# Editing a minibinder against a Streptomyces NUDIX hydrolase

The target is a NUDIX hydrolase from Streptomyces.

Target sequence: MKEHPETLPRTVFEASLPHGTAWAAVLIRDYRGRVLLLHKTGAGPRSWHLPGGHLDHGEYPVQAALRELSEEAGIAPGNRPLRLIGTDFSLPVRGWTGNRIAYFFDGGRLEVEYMDACVELSSEHDDWDLRAMTEWETLMKPPDAQRIYRLVKAADNGSVAYLHEMGEPA

Starting binder sequence: DEEEDRERRARRMVKQLKHLEKLLAEARARLARRDDDDDDESQAIRARIAKLEYSIGRIKADMRAQGFTPELLDFLAQ

Modelled complex:
């Protein structure tokens, strides 16, 4: 990698660019279309979200999605091909100085009995549930529910949702 | 089917509540064994206890909102 010619060392140039972090999440449903969400430990009642988290160093988003599914929900990733179903780009908001880029993957469908037997939460989450989106939309923050509706649609019709600023003004 | 789904959810919530109550008891025991209660580790244990207490309270409230009676939950806990 070469320095920017004649004006800036590479490290100074890179520091001048907009910064951001990436995270990845997985849509898991049962065979009736109910969606798996996790609740964050110690958070308010509406803090439900898809299994997922920030990328580790050296990870592609699909690898992070599989790792987080295993770490947060105890669901073995196996050789499941994950298909990208959406991205969400957020400009800096309160408490964050950089952009945030999310990658969402369709993790397919699992049997309810398998999830009842095998889901094990990490310390970050205190609960999990399977519900239809018509139920989830009454229980979670509206922008989060809207995002998942769009991801479900993309999963069902073979497309990829391009999203911005779920629930935050620009 | 609907009744089966409702019972499955109740069993899952009882299982999770038992797990969190065990973690809370363990955290309280760890704190009680410490001689110095002003250090950083004791403060971290107290913070964990507070989060667990809040989580347990939230799950119990959710059980009530879903209409799971204490009698049903006690039966399912066996």
């Amino acid at each position: 990698m070469k320095e920017h010619p004649e004006t800036l060392p590479r490290t100074v140039f890179e520091a001048s660019l907009p910064h951001g972090t990436a995270w990845a999440a997985v849509l898991i449903r049962d065979y009736r279309g109910r969606v798996l969400l996790l609740h964050k430990t110690g958070a308010g009642p509406r803090s439900w979200h898809l299994p997922g988290g920030h990328l580790d160093h050296g990870e592609y988003p699909v690898q992070a999605a599989l790792r987080e599914l295993s770490e947060e929900a105890g669901i073995a990733p196996g050789n499941r091909p994950l298909r990208l179903i959406g991205t969400d780009f957020s400009l800096p908001v309160r408490g964050w100085t950089g952009n945030r880029i999310a990658y969402f993957f369709d993790g397919g469908r699992l049997e309810v009995e398998y999830m009842d037997a095998c889901v094990e939460l990490s310390s970050e989450h205190d609960d999990w549930d399977l519900r239809a989106m018509t139920e989830w939309e009454t229980l979670m923050k509206p922008p989060d529910a809207q995002r998942i509706y769009r991801l479900v649609k993309a999963a069902d019709n073979g497309s990829v949702a391009y999203l911005h600023e779920m629930g935050e003004p620009a | 089917d609907e009744e089966e789904d409702r019972e499955r959810r109740a069993r899952r919530m009882v299982k999770q509540l038992k797990h969190l109550e065990k973690l809370l008891a363990e955290a309280r025991a760890r704190l009680a064994r410490r001689d110095d209660d002003d250090d950083d580790e004791s403060q971290a244990i107290r913070a964990r206890i507070a989060k667990l207490e809040y989580s347990i309270g939230r799950i119990k409230a959710d059980m009530r909102a879903q209409g799971f009676t204490p009698e049903l939950l006690d039966f399912l806990a066996q």

All structures and binding outcomes here are computed predictions, and none has been measured.

## 1. R48F

If R48F is introduced into the binder, predicted binding improves. Arg48, in the binder's second helix, only grazes the target's loop residue Ser123, whereas the phenylalanine ring rests against it. Elsewhere in the binder, Leu23 also reaches Ser123 and His19 gains a hydrogen bond to the backbone of target Leu121, while Gln16 lets go of target Asp126. A closer fit along this loop probably explains the gain. The mutant becomes the running best.

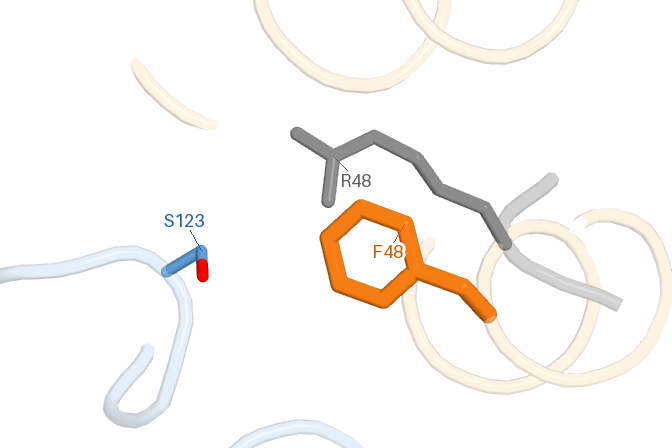
R48F beside target Ser123, with the old side chain in gray, the new one in orange and the target in blue. Here and below, any dashes link polar atoms that lie close in one sampled model; the description keeps to bonds found in a majority of the models.

## 2. H19L

Owing to H19L, the modelled complex weakens greatly, and no reliable binding pose emerges. His19, in the binder's first helix, hydrogen-bonds to the backbone of target Leu121. Leucine's side chain cannot do this, which suggests that the position needs a polar group.

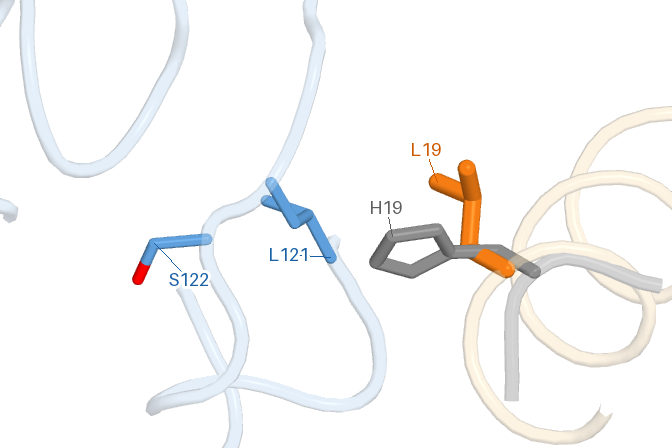
H19L laid onto the earlier design's pose, near target Leu121 and Ser122.

## 3. Q16W

For Q16W, the predicted verdict is strongly destabilizing. Gln16, in the binder's first helix, lies against target Leu121. Tryptophan extends that contact to Glu120 and Trp128, but the binder's His19 loses its hydrogen bond. The bulky ring may disturb its neighbor, so touching more of the target need not help.

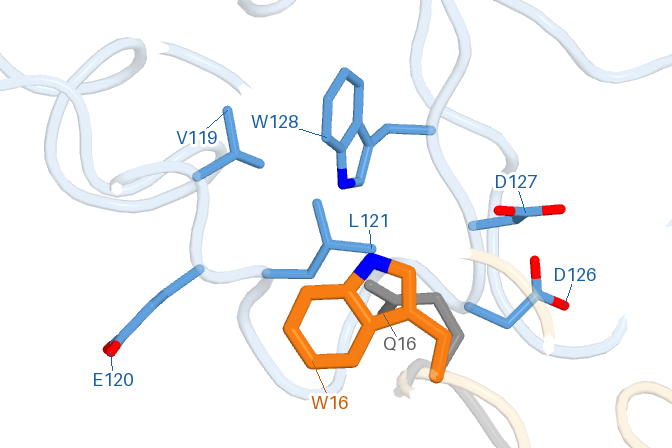
Q16W among target Glu120, Leu121 and Trp128.

## 4. R12Y

If the binder takes R12Y, binding is expected to fall sharply. Arg12, in the first helix, leans on target Trp128 and Asp129 and forms a salt bridge with the latter. Tyrosine offers a ring but no positive charge, which may be why the mutant has no dependable placement on the target.

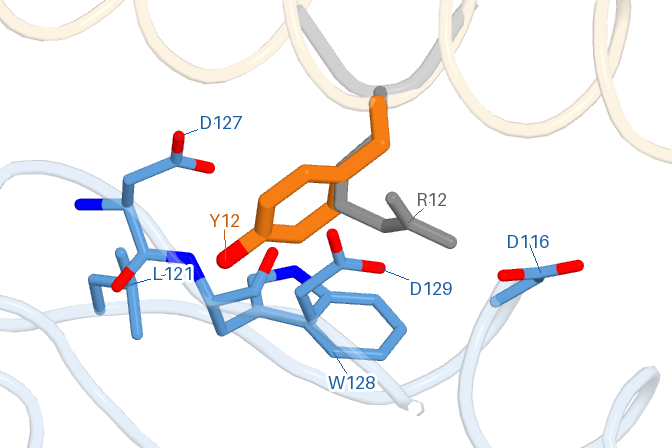
R12Y superimposed on the earlier design's pose, near target Trp128 and Asp129.

## 5. R8W

With R8W, the predicted complex becomes much weaker. The binder's Arg8 sits against Val112 and Asp116 on a target helix, forming a salt bridge with Asp116 despite the like charge of target Arg32 nearby. Tryptophan touches both helix residues, hydrogen-bonds to Asp116 and reaches Trp128 and Leu130. The binder's Arg9 and Gln16 gain contacts too. These additions apparently cannot replace the charge pair.

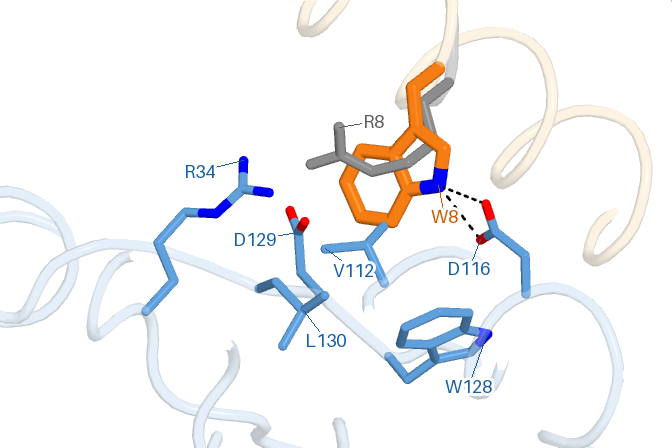
R8W with target Val112, Asp116, Trp128 and Leu130.

## 6. Y54L

Y54L comes out neutral for predicted binding. Tyr54, in the binder's second helix, covers Gly42 in a target loop, which leucine merely brushes. The binder's His19 also loses its hydrogen bond, with no evident penalty here. The aromatic ring seems dispensable, but the edit brings no advantage and is not kept.

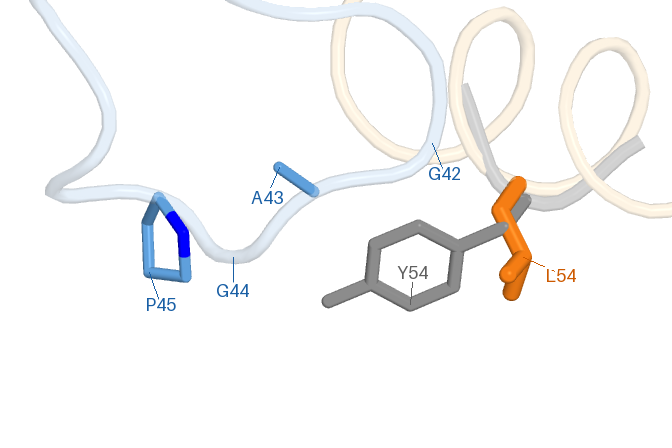
Y54L beside the target loop from Gly42 to Pro45.

## 7. D5E

If D5E is made, computed binding drops steeply, and the binder finds no convincing pose. Asp5, near the start of its first helix, forms salt bridges with target Arg32 and Arg34. Glutamate keeps the charge but adds a methylene group, so the pairing probably depends on reach and geometry as well as charge.

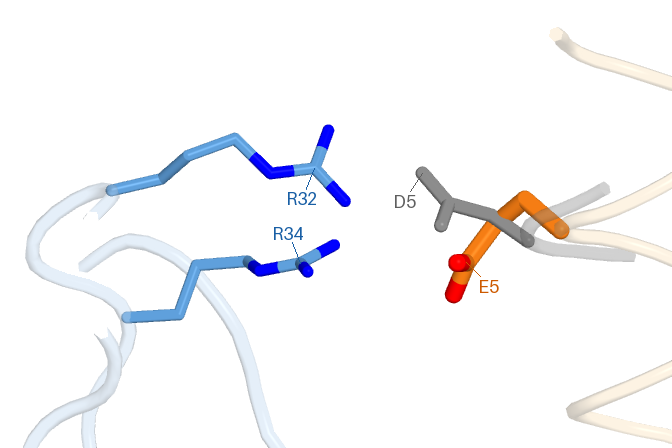
D5E laid onto the earlier design's pose, facing target Arg32 and Arg34.

## 8. R9Y

As a result of R9Y, the modelled complex weakens greatly. In the running best, the binder's Arg9 merely lies near the like-charged target Arg131, so it looks replaceable. Yet tyrosine makes no lasting contact, and the binder's Asp5 loses its salt bridge to target Arg32. Arg9 pairs with target Asp129 in the starting design, hinting that its charge matters more than this one pose shows.

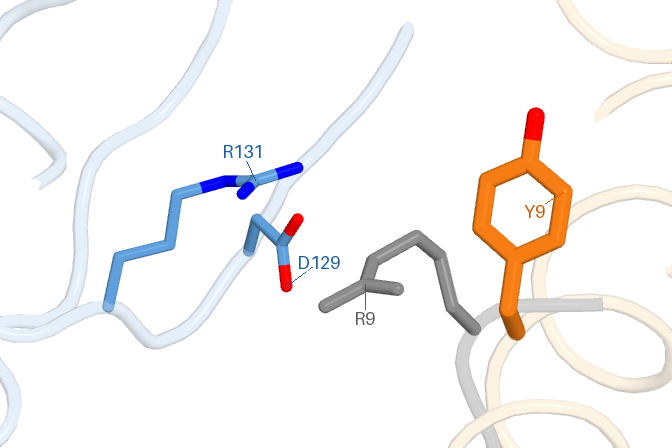
R9Y near target Asp129 and Arg131.

## 9. S55G

The prediction for S55G is little change in binding. Ser55, in the binder's second helix, hydrogen-bonds to the target's Gly42 backbone and to Asp126, which it also nestles against. Glycine gives up both bonds and hardly reaches Asp126. Meanwhile the binder's Gln16 gains contact with Asp126 and Asp127, including a backbone hydrogen bond to Asp126, which may compensate. The running best keeps serine.

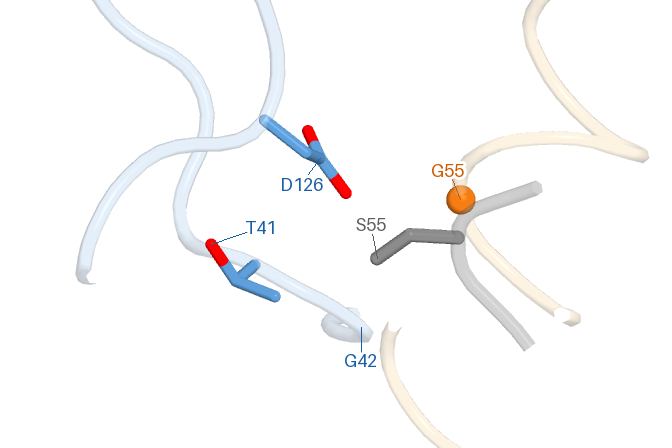
S55G near target Thr41, Gly42 and Asp126.

## 10. R58N

If R58N is introduced, predicted binding weakens. From the binder's second helix, Arg58 lies against target His39, hydrogen-bonds to it and forms a salt bridge with Asp126. Asparagine holds none of these contacts, probably because it is both short and uncharged.

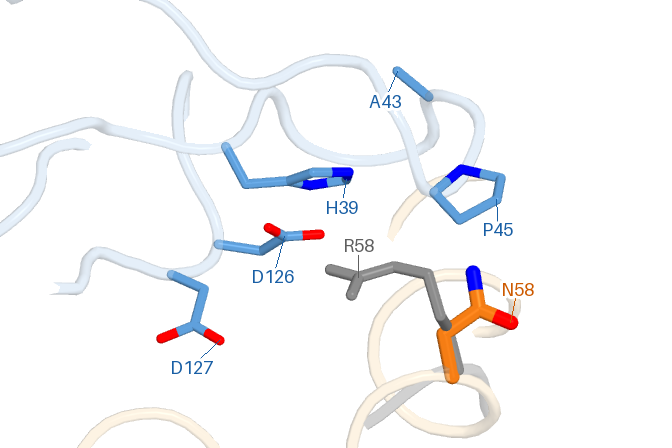
R58N with target His39, Pro45 and Asp126.

## 11. L23A

Owing to L23A, the computed complex loses strength. Leu23, in the binder's first helix, presses on target Ser123, while alanine's methyl group scarcely reaches it. The position seems to need enough side chain to span the gap to this loop.

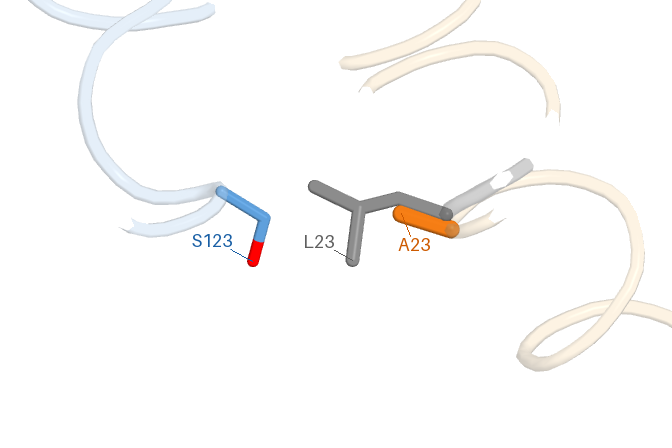
L23A opposite target Ser123.

## 12. R12E

R12E is predicted to be highly destabilizing, and the mutant yields no trustworthy pose. The edit replaces the binder's salt bridge to target Asp129 with a negative charge that would likely repel it. Together with R12Y, this points to a need for positive charge at position 12.

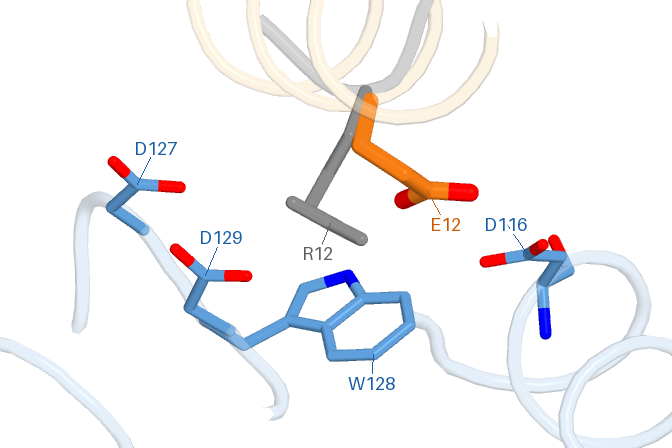
R12E superimposed on the earlier design's pose, near target Asp116, Trp128 and Asp129.

## 13. H19R

If the binder receives H19R, binding is predicted to improve. Histidine's hydrogen bond to the target's Leu121 backbone gives way to an arginine that lies along Leu121 and bonds to the backbones of Ser122 and His125. The binder's Gln16 also gains contact with target Asp126, and its Tyr54 with target Ala43. Arginine's length and multiple hydrogen-bond donors plausibly suit the loop's backbone carbonyls, which leucine could not engage. This mutant, carrying R48F and H19R, becomes the running best.

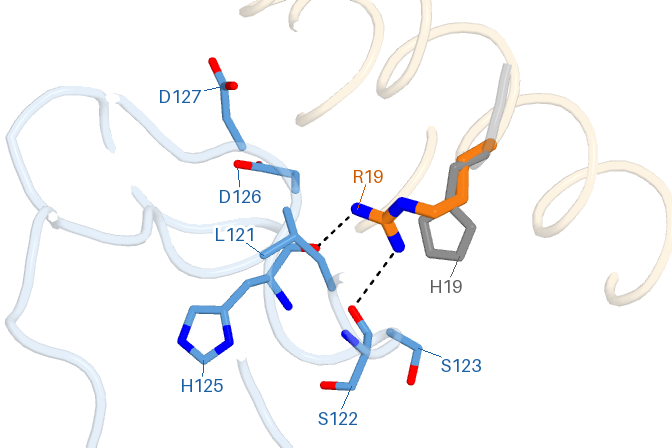
H19R along the target loop containing Leu121, Ser122 and His125.

## 14. Q16H

With Q16H, the modelled complex weakens. In the running best, the binder's Gln16 rests on target Asp126 and Asp127. Histidine retains both, touches Trp128 and hydrogen-bonds to Asp127, while the binder's Arg58 slips off target Pro45. The contacts do not clearly explain the decline, though a rigid ring may fit less easily than glutamine.

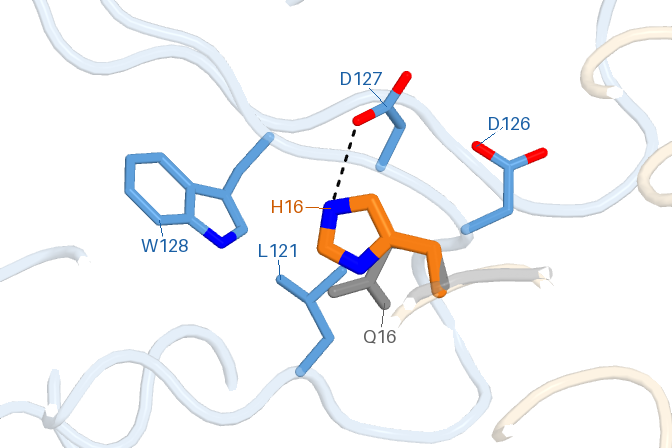
Q16H beside target Asp126, Asp127 and Trp128.

## 15. L23M

For L23M, the computed verdict is neutral. Methionine at binder position 23 meets target Ser123 just as leucine does. Given the loss with alanine, adequate nonpolar bulk appears to matter more than exact shape. Leucine stays in the running best.

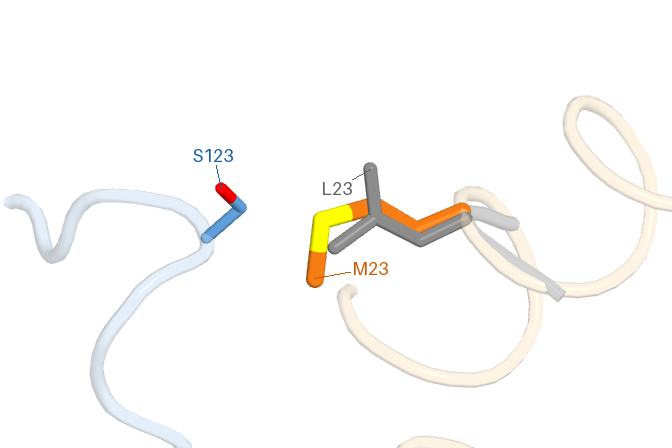
L23M next to target Ser123.

## 16. Q16R

If Q16R is introduced, predicted binding weakens greatly. Arginine keeps glutamine's contacts with target Asp126 and Asp127 and adds Leu121, but forms no salt bridge. The binder's Arg8 settles against target Asp116 yet loses its salt bridge to Glu113. The binder's Arg9 loses both a salt bridge to target Asp127 and a hydrogen bond to the Trp128 backbone. As with tryptophan and histidine, a larger residue here seems to unsettle contacts elsewhere.

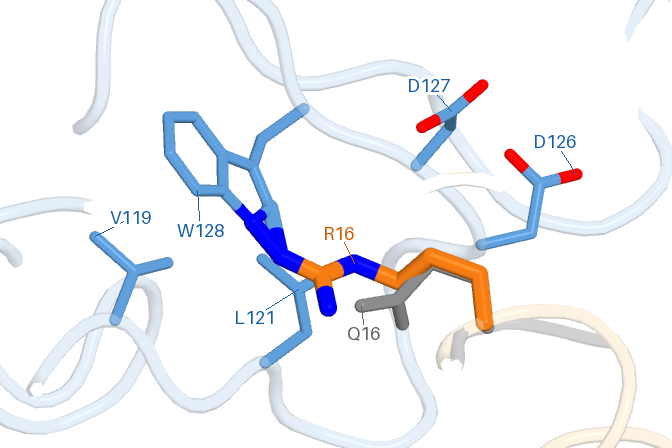
Q16R among target Leu121, Asp126 and Asp127.

## 17. S55D

Because of S55D, the predicted complex is far weaker, with no well-defined pose. The binder's Ser55 hydrogen-bonds to the target's Gly42 backbone and to Asp126. Since glycine is tolerated, losing these bonds is unlikely to be the whole cause. More probably, the new carboxylate crowds and repels Asp126.

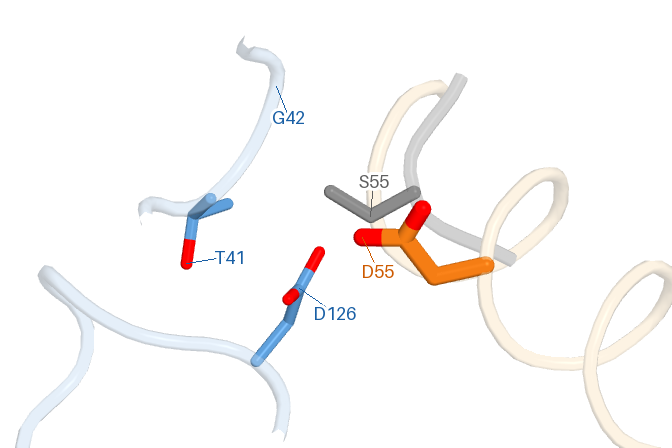
S55D near target Thr41, Gly42 and Asp126.

## 18. R9T

R9T is modelled as severely destabilizing, leaving the binder's placement uncertain. In the running best, its Arg9 forms salt bridges with target Asp127 and Asp129 and hydrogen-bonds to the Trp128 backbone. Threonine, like tyrosine, lacks the charge, and it is probably too short to reach this strand.

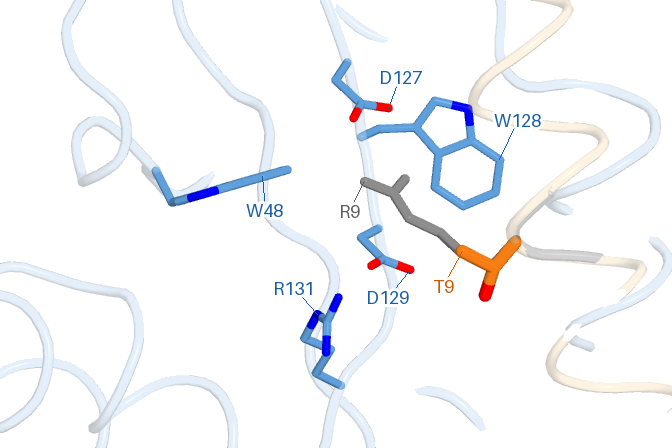
R9T laid onto the earlier design's pose, near target Asp127, Trp128, Asp129 and Arg131.

## The resulting design

The best design overall carries R48F and H19R. It is predicted to bind far better than the starting binder, and its interface is modelled with confidence.

Final binder sequence: DEEEDRERRARRMVKQLKRLEKLLAEARARLARRDDDDDDESQAIRAFIAKLEYSIGRIKADMRAQGFTPELLDFLAQ

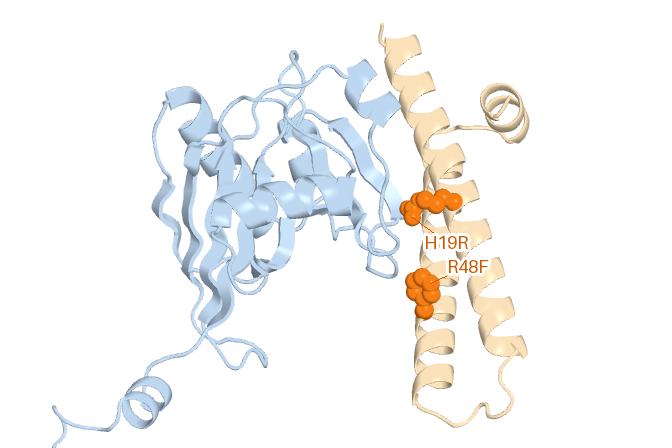
The whole final complex, with the target in pale blue, the binder in pale orange and the side chains that differ from the start as orange spheres.

## What this target wants from a binder

The predictions favor a first helix whose charges complement the target. The binder's Arg8, Arg9 and Arg12 face an acidic surface made of Glu113, Asp116, Asp127 and Asp129, while its short, acidic Asp5 pairs with target Arg32 and Arg34. Every replacement tried at these four positions carries a large predicted cost. On the second helix, the binder's Arg58 supplies a long, positive side chain for target His39 and Asp126.

The predicted gains come at the target loop from Leu121 to His125. It favors a long hydrogen-bond donor at binder position 19, where arginine does best, and nonpolar bulk against Ser123, with phenylalanine at 48 and leucine or methionine at 23. Binder position 54 accepts leucine as well as tyrosine, and position 55 accepts small, uncharged serine or glycine.

The models argue against enlarging the binder's Gln16, placing negative charge at 12 or 55 beside the target's aspartates, and trading the first helix's arginines for aromatic rings, even when the ring touches more of the target.